# Tracing a minibinder's interface with a streptococcal DUF771 protein

An arginine stood out on one helix of the target, the DUF771 domain-containing protein from Streptococcus parauberis. With a proline next door and a glycine-rich loop nearby, it marked the site facing a 65-residue helical minibinder. All structures and outcomes described here were computed rather than measured, and real binding may differ.

Target sequence: MEVDKIIVDIANVRIDLPETKVLIDKTELESLRKNSNLGNYLSMSDILQMLSVSRPWLLENVLLNQKWRNIIDISRNNNGFVKYPKNQGGRYLFLATKSRKFFEENFSEILKET

Starting binder sequence: SRERIKELIRQGIDGLAEAAGTLDAVVEEQEASPENYEDVVKIVNTAIQNAEAAIVDLLEVLKQL

That arginine was Arg55, the proline was Pro56, and the loop included Asn87 through Arg91. Each step mutated the reference, meaning the best design so far, which at first was the starting binder.

## 1. p.Ala20Ser and p.Glu38His

Binder Ala20, in helix 1, rested against target Arg55, while Glu38, in helix 2, had no lasting contact with the target. With p.Ala20Ser and p.Glu38His, the binder's predicted hold loosened greatly.

The variant could not be placed reliably on the target. Serine may have suited the packing site poorly, but the two mutations were not tested apart.

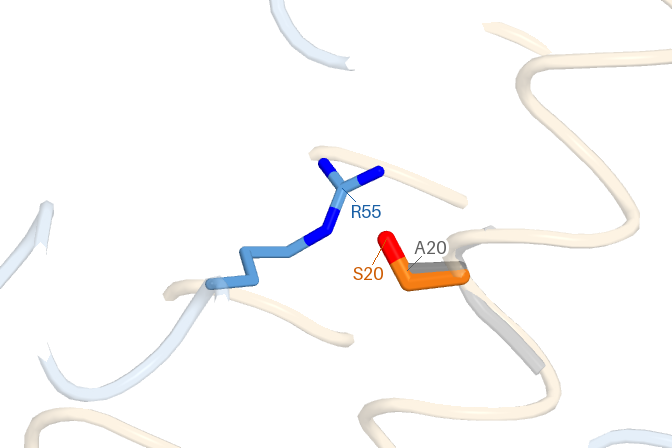
Binder p.Ala20Ser is shown with target Arg55, with the old side chain in gray, the new one in orange and the target in blue. Dashes in these pictures mark polar contacts in a single prediction; some don't hold up in repeat predictions, and the text doesn't count them.

## 2. p.Asp39Glu

Asp39, in binder helix 2, had no regular partner on the target. The p.Asp39Glu variant was predicted to bind far worse.

Its position in the complex became uncertain. The mutation kept the charge and added only a methylene group, and the contacts did not explain so large a loss.

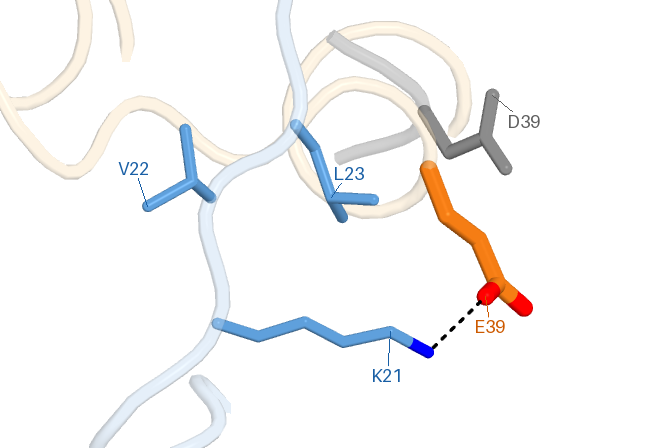
Binder p.Asp39Glu is shown with target Lys21, Val22 and Leu23.

## 3. p.Glu52Gln

Glu52, in binder helix 2, formed a salt bridge with target Arg55 and leaned on target Leu59. Introduced into the reference, p.Glu52Gln produced a large loss in computed binding.

No dependable arrangement emerged. Glutamine has nearly the shape of glutamate but lacks its charge, so the attraction to Arg55 probably mattered.

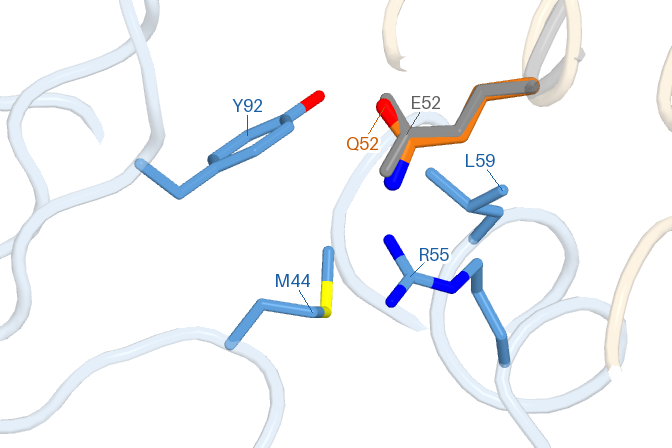
Binder p.Glu52Gln is shown with target Met44, Arg55, Leu59 and Tyr92.

## 4. p.Gly21Gln

Gly21, in binder helix 1, only grazed target Arg55. With p.Gly21Gln, the modelled complex seemed far more tightly bound, and this variant became the reference.

The binder shifted, yet Gln21 also just brushed Arg55, so its contacts did not account for the gain. Glycine's flexible backbone makes helix formation costly, and glutamine may have steadied the helix opposite the arginine.

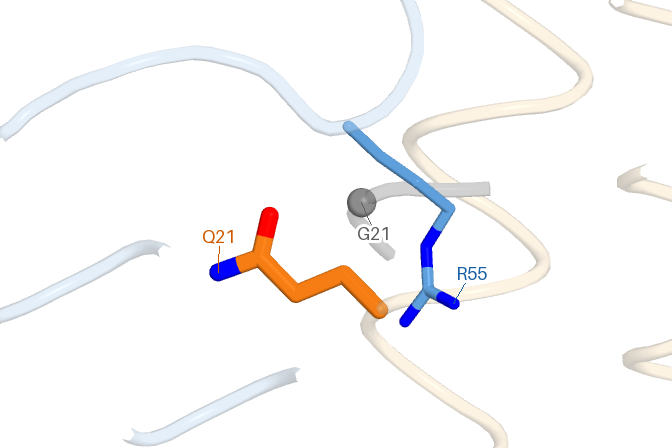
Binder p.Gly21Gln is shown with target Arg55.

## 5. p.Leu59Glu

The binder's Leu59, in helix 2, lay against target Pro56 and Glu60. With p.Leu59Glu, the predicted hold on the target weakened sharply.

The binder no longer had a well-defined placement. The likely reason was that a nonpolar contact had given way to a negative charge beside the already negative Glu60.

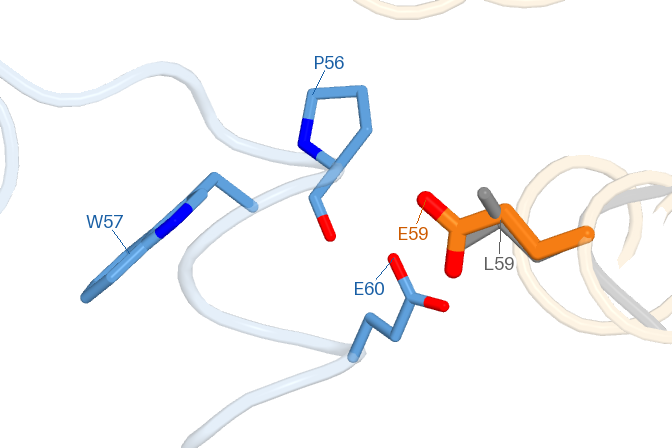
Binder p.Leu59Glu is shown with target Pro56, Trp57 and Glu60.

## 6. p.Asn45Lys

Asn45, in binder helix 2, hydrogen-bonded to the backbone of target Gly89 and nestled against Gly89 and Arg91. The p.Asn45Lys variant was predicted to bind much worse.

Lys45 found no stable partner, and the binder moved. Binder Ala20, Asp24 and Glu31 lost their respective contacts with target Arg55, Ser45 and Arg91. New links did not compensate: a salt bridge from binder Arg10 to target Glu60, a hydrogen bond from binder Glu28 to target Gln49, and packing of the binder's own Gln49 against target Arg91. A short amide probably fitted this loop better than a long, positive side chain near Arg91.

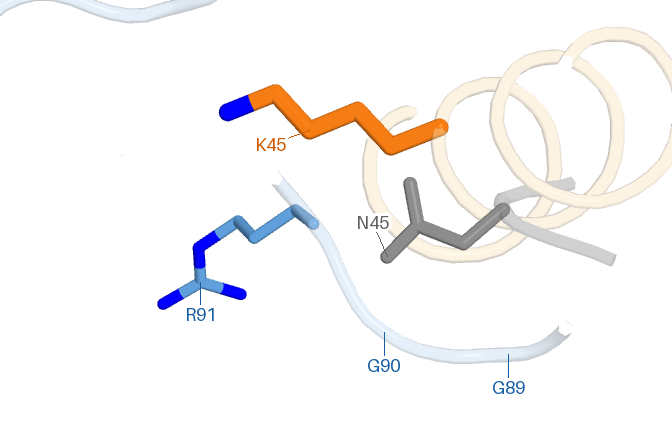
Binder p.Asn45Lys is shown with target Gly89, Gly90 and Arg91.

## 7. p.Lys42Tyr and p.Ala51Leu

In binder helix 2, Lys42 scarcely reached target Gly89, and Ala51 had no persistent target contact. Together, p.Lys42Tyr and p.Ala51Leu produced a gain in predicted binding, and both joined Gln21 in the reference.

The binder settled differently, with Tyr42 against target Gln88 and Gly89 and Leu51 still unengaged. The ring may have offered the loop a broad surface, or leucine may have improved the binder's internal packing. Neither could be credited alone.

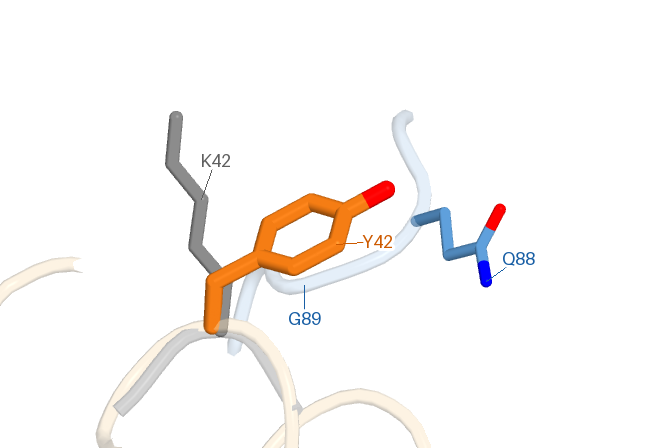
Binder p.Lys42Tyr is shown with target Gln88 and Gly89.

## 8. p.Gln49Ser and p.Leu51Ser

Gln49, in binder helix 2, hydrogen-bonded to the backbone of target Asn87, Gly89 and Gly90 and pressed against Gln88. Binder Leu51 had no regular target partner. With p.Gln49Ser and p.Leu51Ser, the modelled complex seemed far more loosely bound.

No trustworthy binding position remained. Serine was probably too short to reproduce glutamine's bonds to the loop, although losing the leucine could also have contributed.

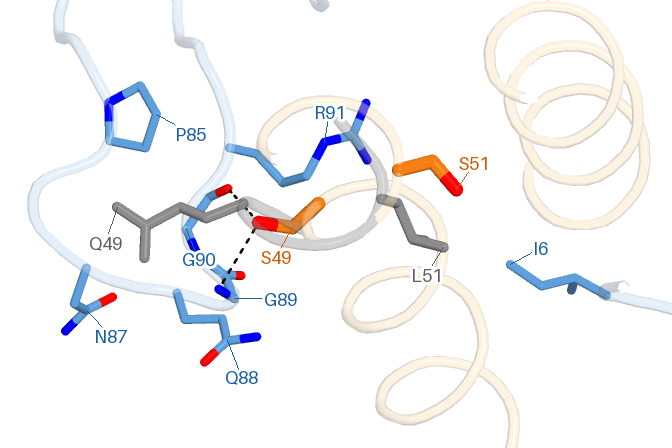
Binder p.Gln49Ser and p.Leu51Ser are shown with target Ile6, Pro85 and Asn87 through Arg91.

## 9. p.Leu51Pro and p.Lys63Leu

Binder Leu51 lay outside the interface, and Lys63, near the end of helix 2, only skimmed target Glu60. With p.Leu51Pro and p.Lys63Leu, the binder's computed hold loosened drastically.

The prediction left its placement unresolved. Proline lacks the backbone hydrogen that a helix relies on and plausibly disrupted helix 2, but removing a positive charge near Glu60 may also have hurt.

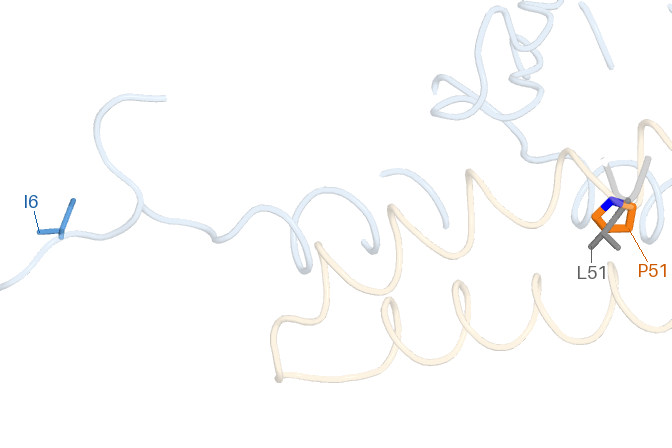
Binder p.Leu51Pro is shown with target Ile6.

## 10. p.Gly12Ala

Gly12, in binder helix 1, made no sustained contact with the target. The p.Gly12Ala variant was predicted to bind about as well, and the reference stood.

The binder shifted, but Ala12 stayed clear of the target. Although alanine favors helices, replacing a glycine evidently did not guarantee a gain.

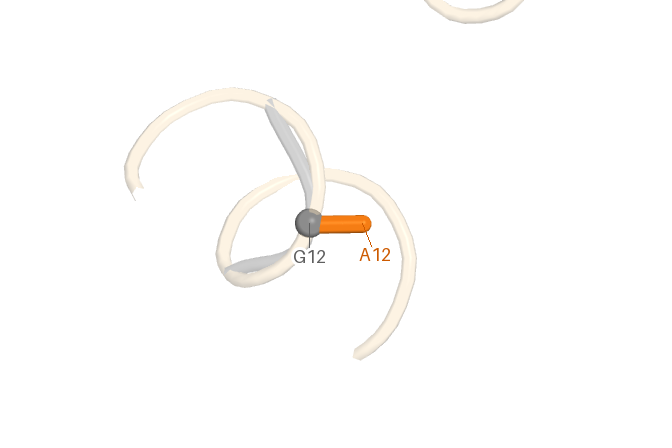
Binder p.Gly12Ala is shown, with no target residue near enough to draw.

## 11. p.Asp14Ser

Asp14, also in binder helix 1, lacked a consistent target partner. Introduced into the reference, p.Asp14Ser produced a loss in expected binding.

Ser14 was equally unengaged, so the contacts offered no explanation. An effect on the binder's own stability or overall charge was possible.

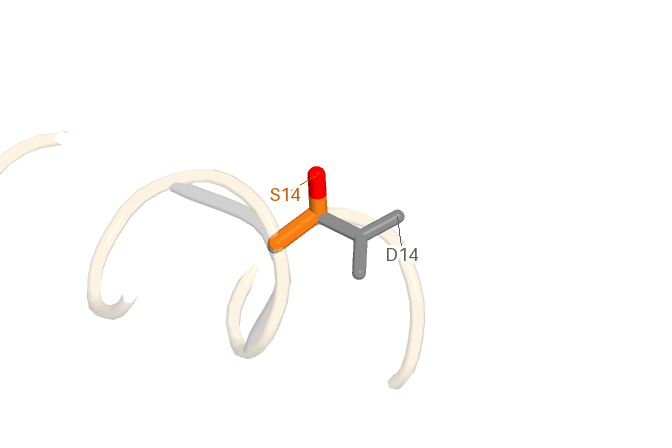
Binder p.Asp14Ser is shown, with no target residue in drawing range.

## 12. p.Gly15Ser

Gly15, in binder helix 1, had no firm contact with the target. With p.Gly15Ser, the modelled complex seemed about as tightly bound, and the mutation was not kept.

Ser15 gained no partner. The binder moved, and its Gln49 lost both the packing against target Gln88 and the hydrogen bond to target Gly89. Part of that network could apparently lapse at little cost.

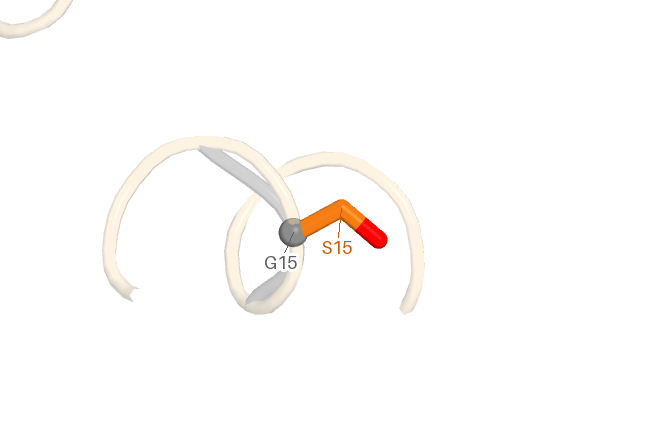
Binder p.Gly15Ser is shown, with the target too distant to draw.

## 13. p.Ile9Val

Ile9, in binder helix 1, sat away from the interface. With p.Ile9Val, the predicted hold was essentially unchanged, and the reference was retained.

Val9 also stayed off the target. Elsewhere, binder Val56 lost touch with target Leu64, suggesting that this contact contributed little on its own.

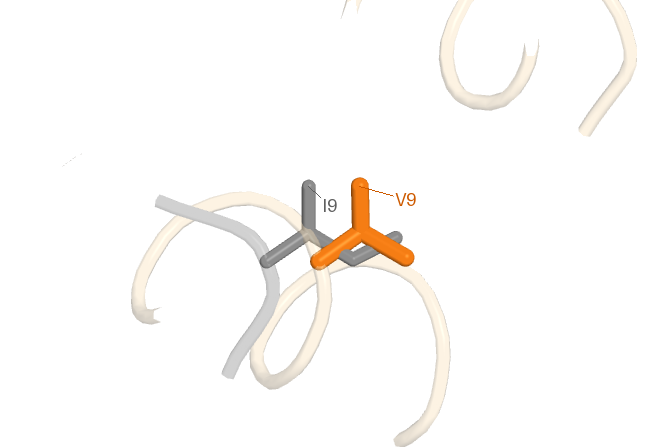
Binder p.Ile9Val is shown, with no target residue close enough to include.

## 14. p.Ile9Val and p.Gly12Ala

Neither Ile9 nor Gly12 of the binder engaged the target steadily. The variant combining p.Ile9Val and p.Gly12Ala was predicted to bind about as well as the reference and did not replace it.

The binder's position changed without bringing either new residue into lasting contact. These conservative mutations seemed as tolerable together as apart.

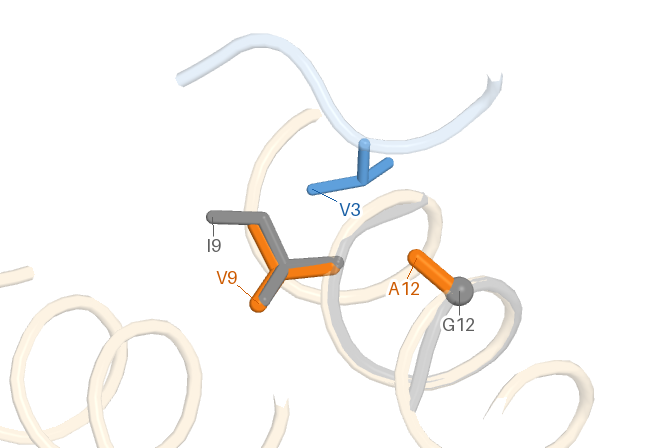
Binder p.Ile9Val and p.Gly12Ala are shown with target Val3.

## 15. p.Ala19Trp and p.Gln49His

Ala19, in binder helix 1, lightly touched target Val8, while binder Gln49 lay against target Gln88 and bonded to the surrounding loop backbone. Together, p.Ala19Trp and p.Gln49His produced a large loss in predicted binding.

In the shifted complex, Trp19 had no stable target contact, and His49 rested on target Pro85 without the former hydrogen bonds. Binder Asn45 also lost its bond to target Gly89. Histidine, like serine, probably could not match glutamine's reach and geometry, though the bulky tryptophan may have shared the blame.

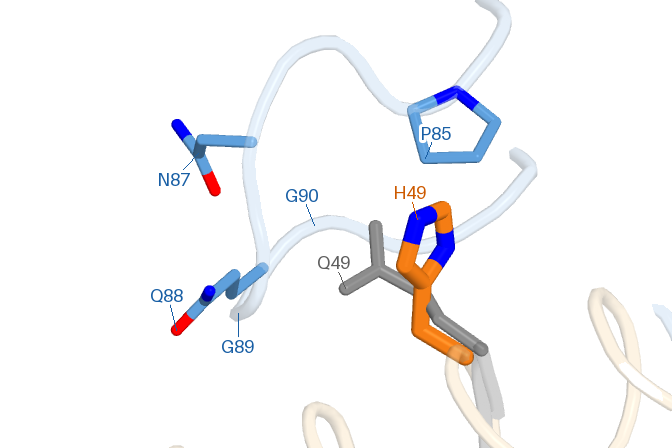
Binder p.Gln49His is shown with target Pro85, Asn87, Gln88, Gly89 and Gly90.

## 16. p.Glu38Gly

Glu38, in binder helix 2, still had no regular target partner. With p.Glu38Gly, the modelled complex seemed about as tightly bound, leaving the reference in place.

Gly38 formed no lasting contact, the binder shifted, and its Gln49 stopped packing against target Gln88. The glutamate thus looked dispensable, hinting that the loss in step 1 came from serine at position 20 or from histidine specifically.

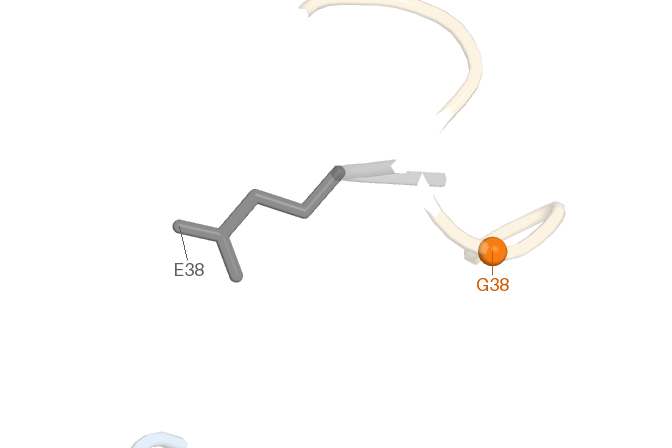
Binder p.Glu38Gly is shown, with no target residue near enough to appear.

## The resulting design and what the target favored

The best design came from step 7 and carried p.Gly21Gln, p.Lys42Tyr and p.Ala51Leu. It was predicted to bind far better than the start, with a confidently modelled interface.

Final binder sequence: SRERIKELIRQGIDGLAEAAQTLDAVVEEQEASPENYEDVVYIVNTAIQNLEAAIVDLLEVLKQL

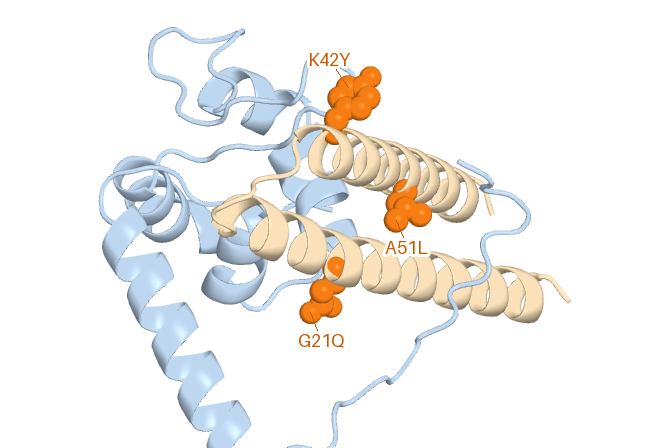
The whole final complex is shown with the target in pale blue, the binder in pale orange and the side chains that differ from the start as orange spheres.

Around target Arg55, the predictions favored acidic partners, binder Asp24 and Glu52, along with a small Ala20 and glutamine over glycine at position 21. Nonpolar binder residues Ile13, Ala17, Ile55 and Leu59 covered target Pro56. At the target loop, neutral polar side chains on binder Asn45, Thr46 and Gln49 bonded to the backbone, with aromatic Tyr42 alongside and Glu31 paired with target Arg91. Several of these binder positions were never mutated, so their roles rested on modelled contacts alone.

In the binder, the predictions disfavored neutralizing Glu52, placing glutamate at 59 or placing lysine at 45. Paired mutations argued less directly against replacing Gln49 or Ala20, or putting proline within helix 2. They also favored keeping Asp14 and Asp39, even though neither had a steady partner on the target.